# Design review: a nanobody against a coral IFT25 homolog

The starting design is a 117-residue nanobody that sits against surface loops of the intraflagellar transport protein 25 homolog from Scleractinia, using all three CDRs and part of its framework.

Target sequence: MFDVALSSAGATIALATSFDENHPPENIIDGSLDTFWPTTGMFPQEFIITFSALMSIGNIKLLSSNVKALSIEKSTKTEALDFEPLVDKEYEHSEGQMQRDEIKIPVTSACHLKFVIKSGFDHFVSIHNVSVDGTAVH

Starting nanobody: EVQLVESGGGLVQPGRSLTLSCAASGSTFSLGSAGWYRQAPGKQRELVAAINSRDTIYADSVKGRFTISRDNAKNSIYLQMNSLRPEDTALYYCARTSRLLGGEYYWGQGTQVTVSS

Co-folded model of the target and the binder:
Amino acid sequence: MFDVALSSAGATIALATSFDENHPPENIIDGSLDTFWPTTGMFPQEFIITFSALMSIGNIKLLSSNVKALSIEKSTKTEALDFEPLVDKEYEHSEGQMQRDEIKIPVTSACHLKFVIKSGFDHFVSIHNVSVDGTAVH
Amino acid sequence: EVQLVESGGGLVQPGRSLTLSCAASGSTFSLGSAGWYRQAPGKQRELVAAINSRDTIYADSVKGRFTISRDNAKNSIYLQMNSLRPEDTALYYCARTSRLLGGEYYWGQGTQVTVSS
């Protein structure tokens, strides 16, 4: 098992609805806890992580700030299309503290994960890291 | 209770500058981060800029032209708008979050900015 969401493992950001030149969406998957991607518009905001291949995944780790409601969807298509629900999360407000969540899911296949940030506790939220434990499906 | 009052709007020619101000009064101890929003006729409200204790962010359409700032001693936030364009024409709102009740916002009444020849 390895972090299939790392850019060094071949993952990419297929879409992000917010852009900040100094904090690009690739910061989500660079493996650094010191970089981040902020939302720059009204909620909802979303990003898509595309794996290098079809992956079997069972654990999603999220490091963020000020996220209130989040949905994660998946797709097994070659293109980032036809997403289906995977998990919904609601976080409690803890001002000044980072949100560290380890989201365990039933083992499933995915080529893409879509993260939909439905709401936040601030005018914007920040995603610092996403890591996903998985293996390639043969 | 918290009240937010925006000021500094007006009619300006393209390429000119304006500074918007938002003064907070009342129980300002509970105020957290600050944001500027705008709504043009027939469009949805959009985030323009926001500032909290860690970071500052801007919408793509205003980056490099607008600067958000704050003066905690005066309980005020500002939006410096440079190189104004006709598409910046909108009603501009100040918003502050509640430090005590995350996800709640205090809104001002708005100040009109019109950029026209």

Numbering is sequential along each chain and follows no antibody scheme. Every structure and effect reported here comes from a computed prediction of the interface, not from measurement.

The nanobody surrounds target His123 with Ser33, Gly35, Tyr37, Ala50, Ala95, Thr97 and Tyr105. Its CDR2 covers target Phe124, while its Ser33 and Asn52 hydrogen-bond to target Asp122. Each step mutates the running best, initially this design.

## 1. T56A

Binder Thr56, in CDR2, has no steady contact with the target. With alanine here, predicted affinity falls sharply. The complex cannot be modelled with confidence, a loss that direct contacts do not explain.

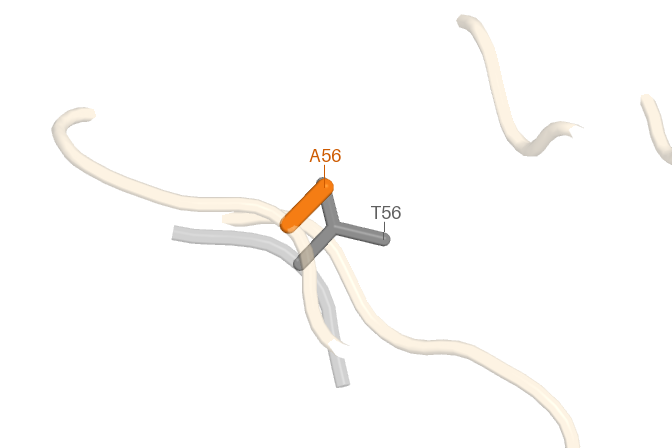
T56A, with the old side chain gray and the new one orange; target residues, blue in the close-ups, are too distant to appear here. Throughout, dashed lines are the polar contacts of just the one model drawn; only those that persist from model to model count as bonds in the text.

## 2. N52I

Binder Asn52, also in CDR2, hydrogen-bonds to target Asp122 and rests against target Phe124. The isoleucine variant comes out far behind in the prediction. No reliable placement emerges, plausibly because a hydrocarbon side chain offers the carboxylate no hydrogen bond.

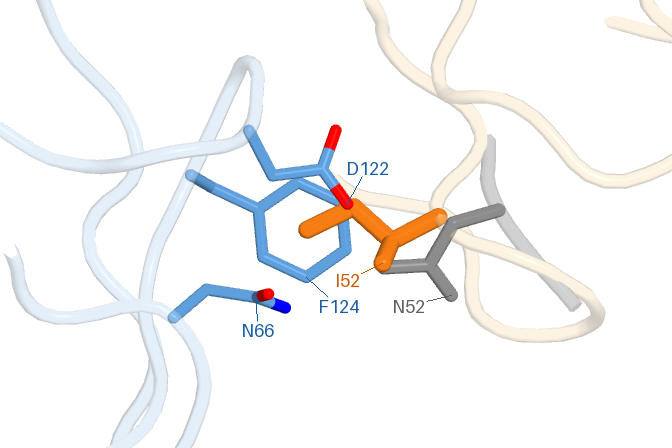
N52I laid onto the earlier pose, with target Asn66, Asp122 and Phe124.

## 3. A95T

In CDR3, the backbone of Ala95 hydrogen-bonds to target His123. Threonine is expected to hurt badly. The binding mode becomes uncertain; a branched side chain may crowd the space around the histidine.

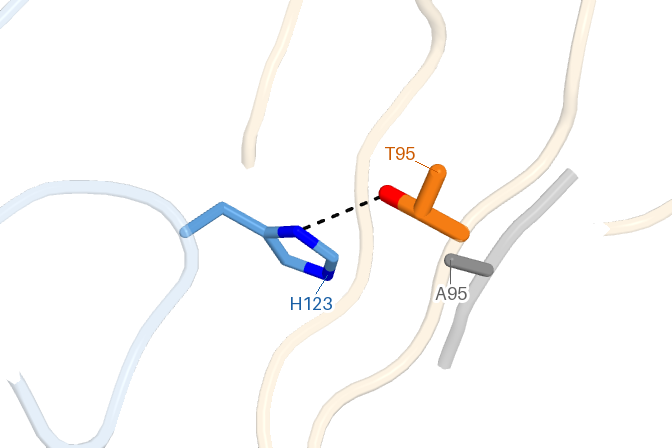
A95T beside target His123.

## 4. A34W

Binder Ala34, in CDR1, only grazes target His123. The tryptophan variant is predicted to bind more weakly. Contact with the histidine stays marginal, binder Arg99 reaches target His93, and binder Asp55 leaves target Phe36. The bulky ring probably acts indirectly, by shifting the nanobody's loops.

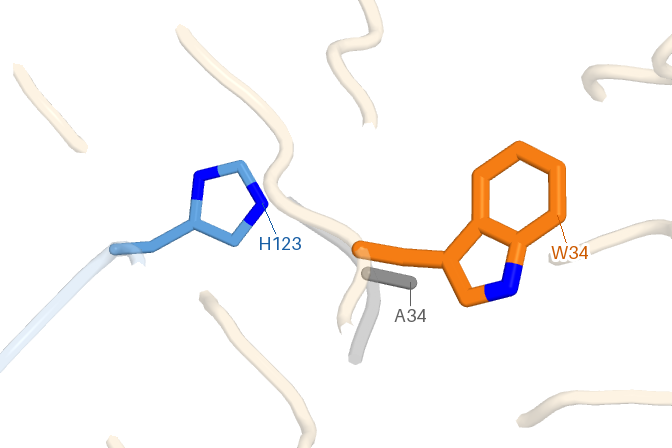
A34W near target His123.

## 5. A34M

The same Ala34, at the fringe of target His123, becomes methionine. Predicted affinity rises, making this the running best.

Met34 itself hardly meets the target. Binder Arg99 gains target His93 and the binder's Gly102 backbone bonds to target Lys68, while binder Asp55 loses target Phe36 and binder Tyr105 loses its bond to the target's Asp122 backbone. Tryptophan also brings the Arg99 contact, so that alone cannot explain the gain. Flexible methionine may fit within the nanobody where a rigid ring does not.

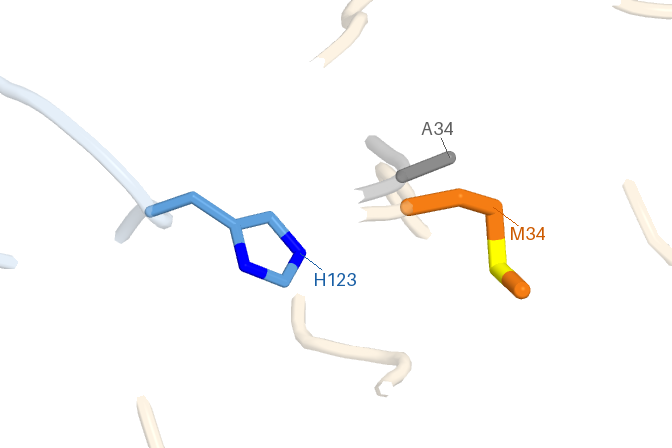
A34M near target His123.

## 6. N52Y

Tyrosine replaces binder Asn52, the partner of target Asp122 and Phe124. Predicted affinity drops steeply. No dependable complex results, suggesting that the ring is too large for this site, even with a hydroxyl to offer.

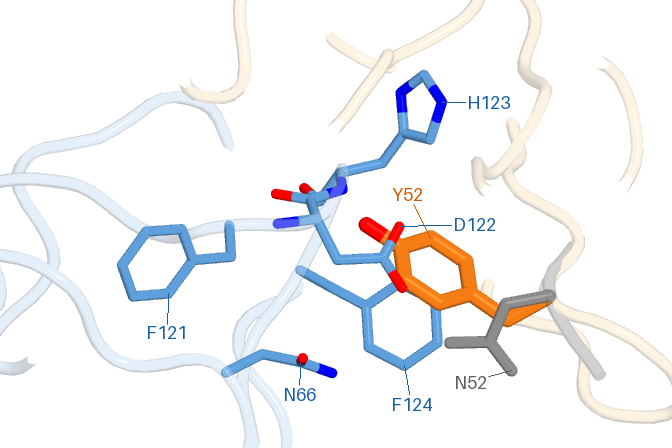
N52Y overlaid on the earlier pose, among target Asn66, Phe121, Asp122, His123 and Phe124.

## 7. I57W

Binder Ile57, in CDR2, lies against target Pro38, Thr40 and Phe124. With tryptophan, the nanobody is predicted to bind far more weakly. Its position is unresolved; the patch apparently suits a compact aliphatic group and lacks room for an indole.

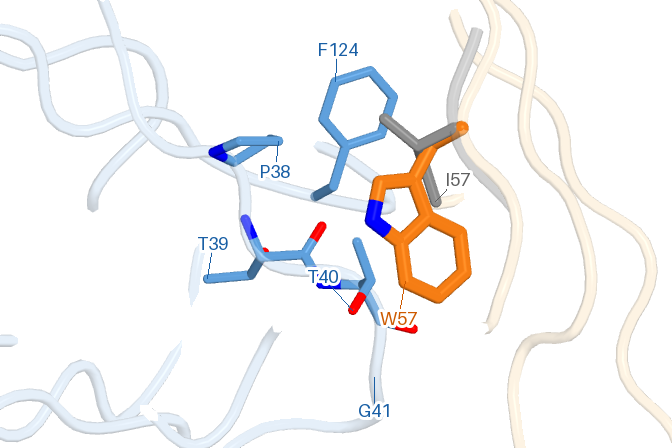
I57W on the earlier pose, facing target Pro38, Thr39, Thr40, Gly41 and Phe124.

## 8. S33Y

In CDR1, Ser33 hydrogen-bonds to target Asp122 and, through its backbone, to target His123. Tyrosine leaves predicted affinity about level and is not carried forward. The nanobody adopts a different pose, with its Tyr33 against target Leu15, so the tie does not show that the original interface tolerates tyrosine.

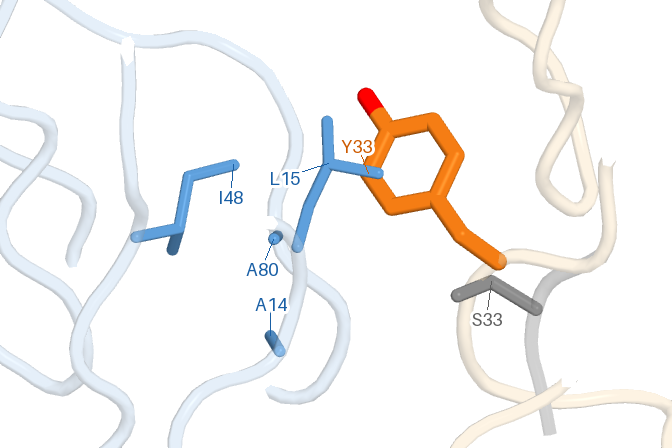
S33Y, with the old binder laid onto the new pose near target Ala14, Leu15, Ile48 and Ala80.

## 9. N52E

Binder Asn52 trades its neutral amide, bonded to target Asp122, for glutamate. This mutation is expected to hurt severely. The prediction settles on no clear arrangement, perhaps because two negative charges would face each other.

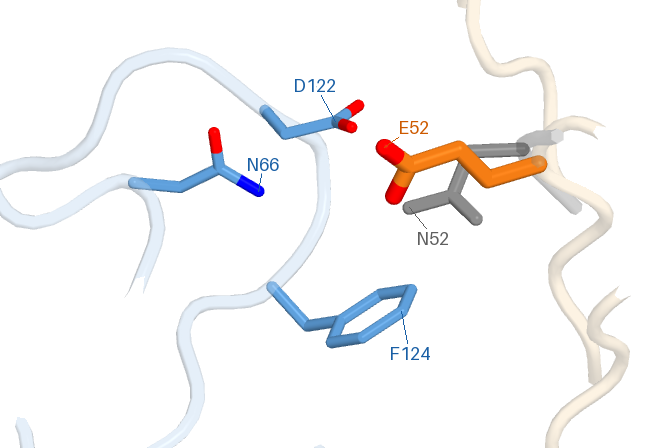
N52E with target Asn66, Asp122 and Phe124.

## 10. D55L

In the running best, CDR2 residue Asp55 leans on target Phe124. The leucine variant is predicted to bind more tightly and becomes the running best.

Leu55 contacts target Phe36, Pro38 and Phe124, a nonpolar patch that probably suits a hydrocarbon better than a carboxylate, which is costly to strip of water. Elsewhere, binder Lys63 exchanges its salt bridge with target Asp20 for a bond to the target's Phe19 backbone, and binder Arg54 loses its bond to the target's Gly96 backbone.

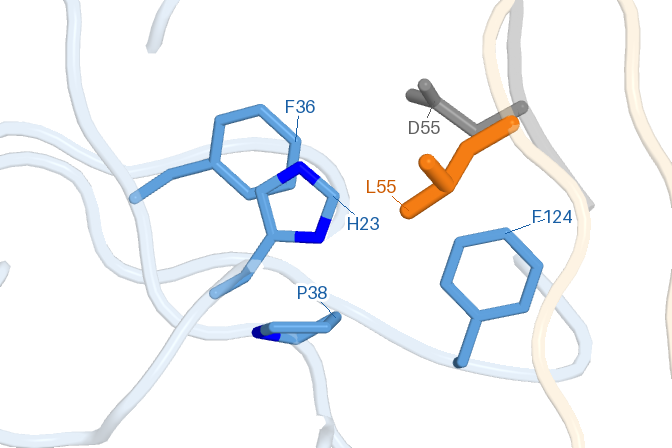
D55L with target His23, Phe36, Pro38 and Phe124.

## 11. N52I

Isoleucine again replaces binder Asn52 beside target Asp122 and Phe124, now with Met34 and Leu55 in the nanobody. Predicted affinity falls a long way. There is no trustworthy pose, so the added packing nearby seems unable to compensate for the lost amide.

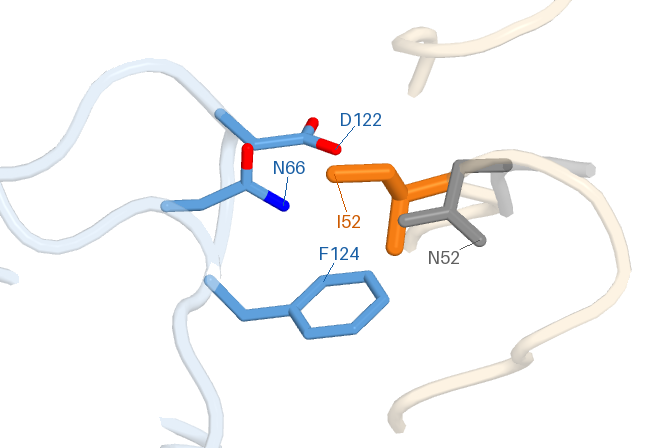
N52I superposed on the earlier pose, near target Asn66, Asp122 and Phe124.

## 12. N52H

Histidine takes the place of binder Asn52, which touches target Asp122 and Phe124. It comes out far behind in the prediction, with no convincing placement. Histidine can donate a hydrogen bond, so the size and geometry of asparagine probably matter as well as its polarity.

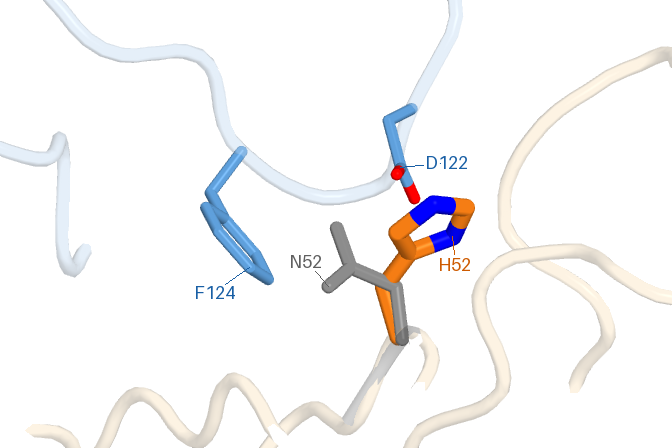
N52H set onto the earlier pose, beside target Asp122 and Phe124.

## 13. T97S

Binder Thr97, in CDR3, sits against target Asp122 and His123. Predicted affinity falls with serine. Ser97 still touches the histidine and adds a backbone hydrogen bond to it, but loses the aspartate, while binder Tyr105 regains its bond to that aspartate's backbone. Packing by the threonine methyl may be worth more than these bonds.

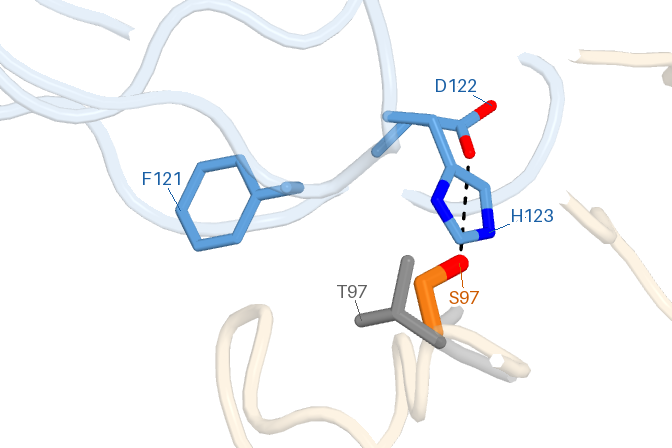
T97S with target Phe121, Asp122 and His123.

## 14. M34A+L55E

Binder Met34 skims target His123, and binder Leu55 covers target Phe36, Pro38 and Phe124. Together, the mutations to alanine and glutamate are expected to hurt.

Ala34 remains peripheral, and Glu55 keeps both phenylalanines but loses the proline. Binder Arg54, Lys63 and Tyr105 recover their starting polar contacts, while binder Thr97 loses target Asp122 and binder Gly102 loses target Lys68. Charge on the nonpolar patch is a plausible cost, but the two effects cannot be separated.

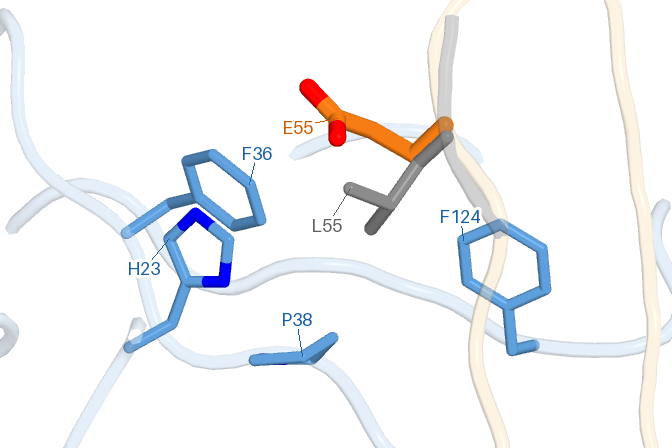
L55E with target His23, Phe36, Pro38 and Phe124.

## 15. R54Y

Binder Arg54, in CDR2, has only glancing contact with target Ser65, Met98, Ser126 and His128. Tyrosine makes little difference to predicted affinity, and arginine stays. The ring brushes target Ser65, Asn66, Phe124 and Ser126, so neither side chain seems to contribute much.

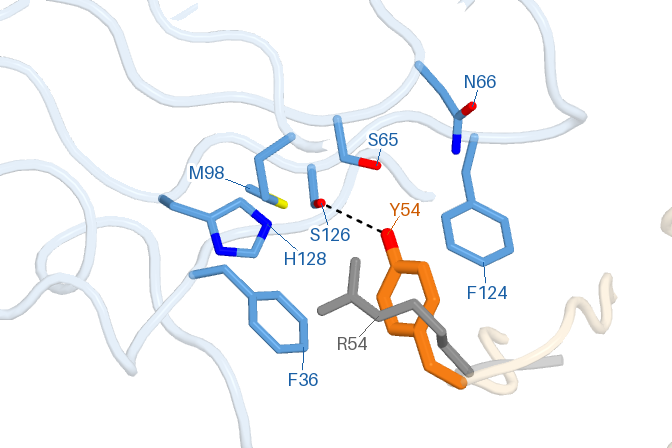
R54Y among target Phe36, Ser65, Asn66, Met98, Phe124, Ser126 and His128.

## 16. G35L

The backbone of CDR1 residue Gly35 hydrogen-bonds to target His123. Much weaker binding is predicted with leucine. The nanobody no longer docks reliably, probably because the new side chain fills space that the histidine needs.

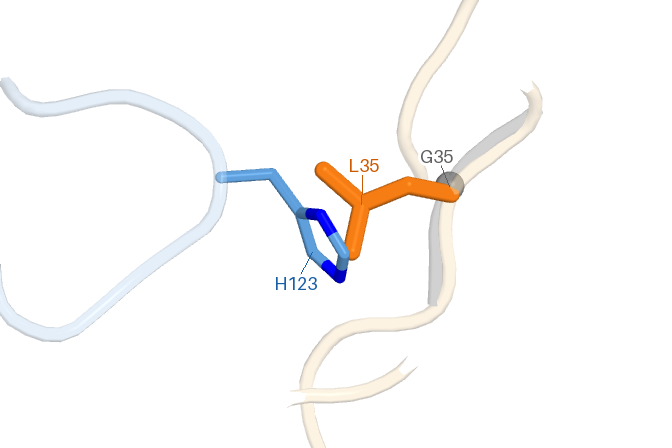
G35L laid onto the earlier pose at target His123.

## 17. S98D+L100R

In CDR3, Ser98 lightly touches target Phe121, and Leu100 just reaches target His93 and Glu95. The double mutant comes out ahead in the prediction and becomes the running best.

Asp98 has no steady target contact and Arg100 remains marginal, but binder Arg99, between them, gains a salt bridge with target Glu95. The pair may help by positioning that arginine, though neither mutation can be credited alone.

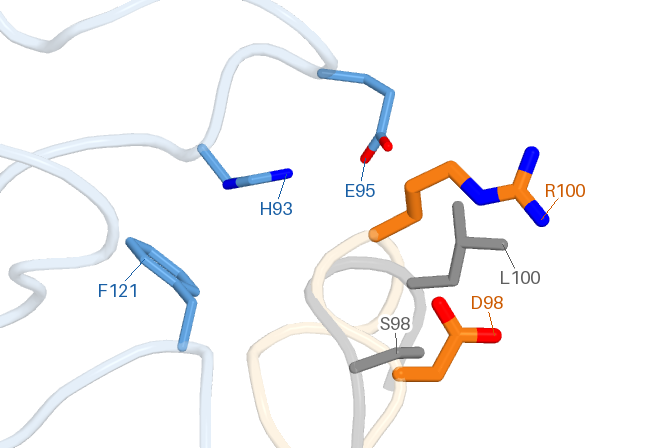
S98D+L100R with target His93, Glu95 and Phe121.

## 18. R100S

Binder Arg100 lies at the edge of target His93 and Glu95. Predicted affinity is essentially unchanged with serine, so the running best stands. Ser100 makes no lasting target contact. The previous gain therefore seems not to require this arginine, and could stem from binder Asp98 or from removing the leucine.

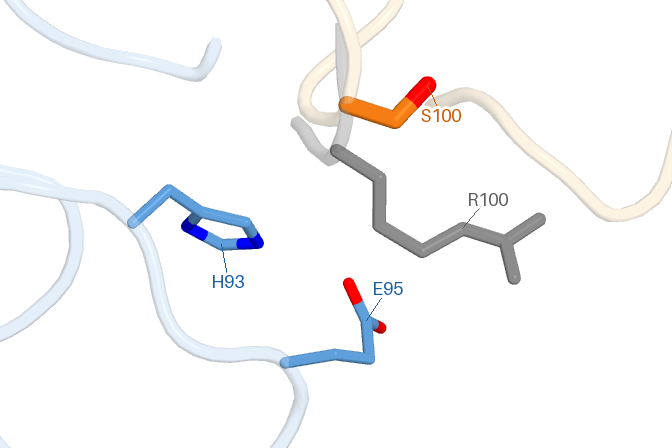
R100S near target His93 and Glu95.

## The final design and what the target wants

The best design overall carries A34M+D55L+S98D+L100R. It is predicted to bind far more tightly than the start, and its interface is modelled with confidence.

Final nanobody: EVQLVESGGGLVQPGRSLTLSCAASGSTFSLGSMGWYRQAPGKQRELVAAINSRLTIYADSVKGRFTISRDNAKNSIYLQMNSLRPEDTALYYCARTDRRLGGEYYWGQGTQVTVSS

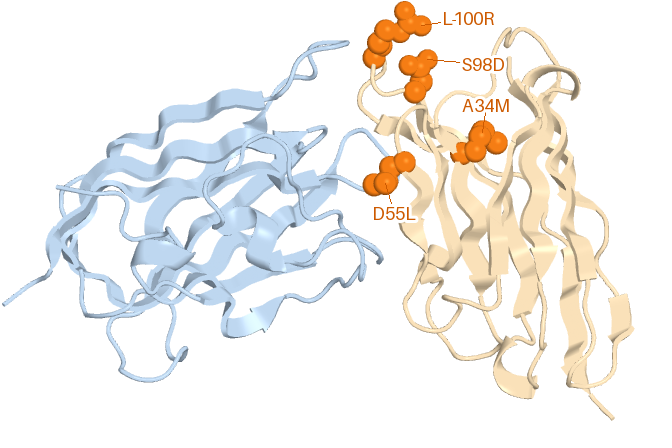
The final complex, with the target pale blue, the binder pale orange and the side chains that differ from the start as orange spheres.

The predictions favor a close fit around target Asp122, His123 and Phe124. At the histidine, that means small binder residues, Gly35 and Ala95, with Tyr37, Ala50, Thr97 and Tyr105 supplying the packing. The aspartate takes hydrogen bonds from binder Ser33 and Asn52, and asparagine is strongly preferred to isoleucine, tyrosine, glutamate or histidine.

On the patch formed by target Phe36, Pro38 and Phe124, the predictions favor medium aliphatic side chains, binder Leu55 and Ile57. They also favor methionine at binder position 34, probably as indirect support, and a CDR3 that presents Arg99 to target Glu95. Binder positions 54 and 100 look more permissive.

The mutations to avoid, by these predictions, add bulk at binder positions 35, 57 or 95, put tryptophan at 34 or aspartate at 55, or trim Thr97 to serine. Binder Thr56 is also worth keeping, even though it makes no steady contact with the target.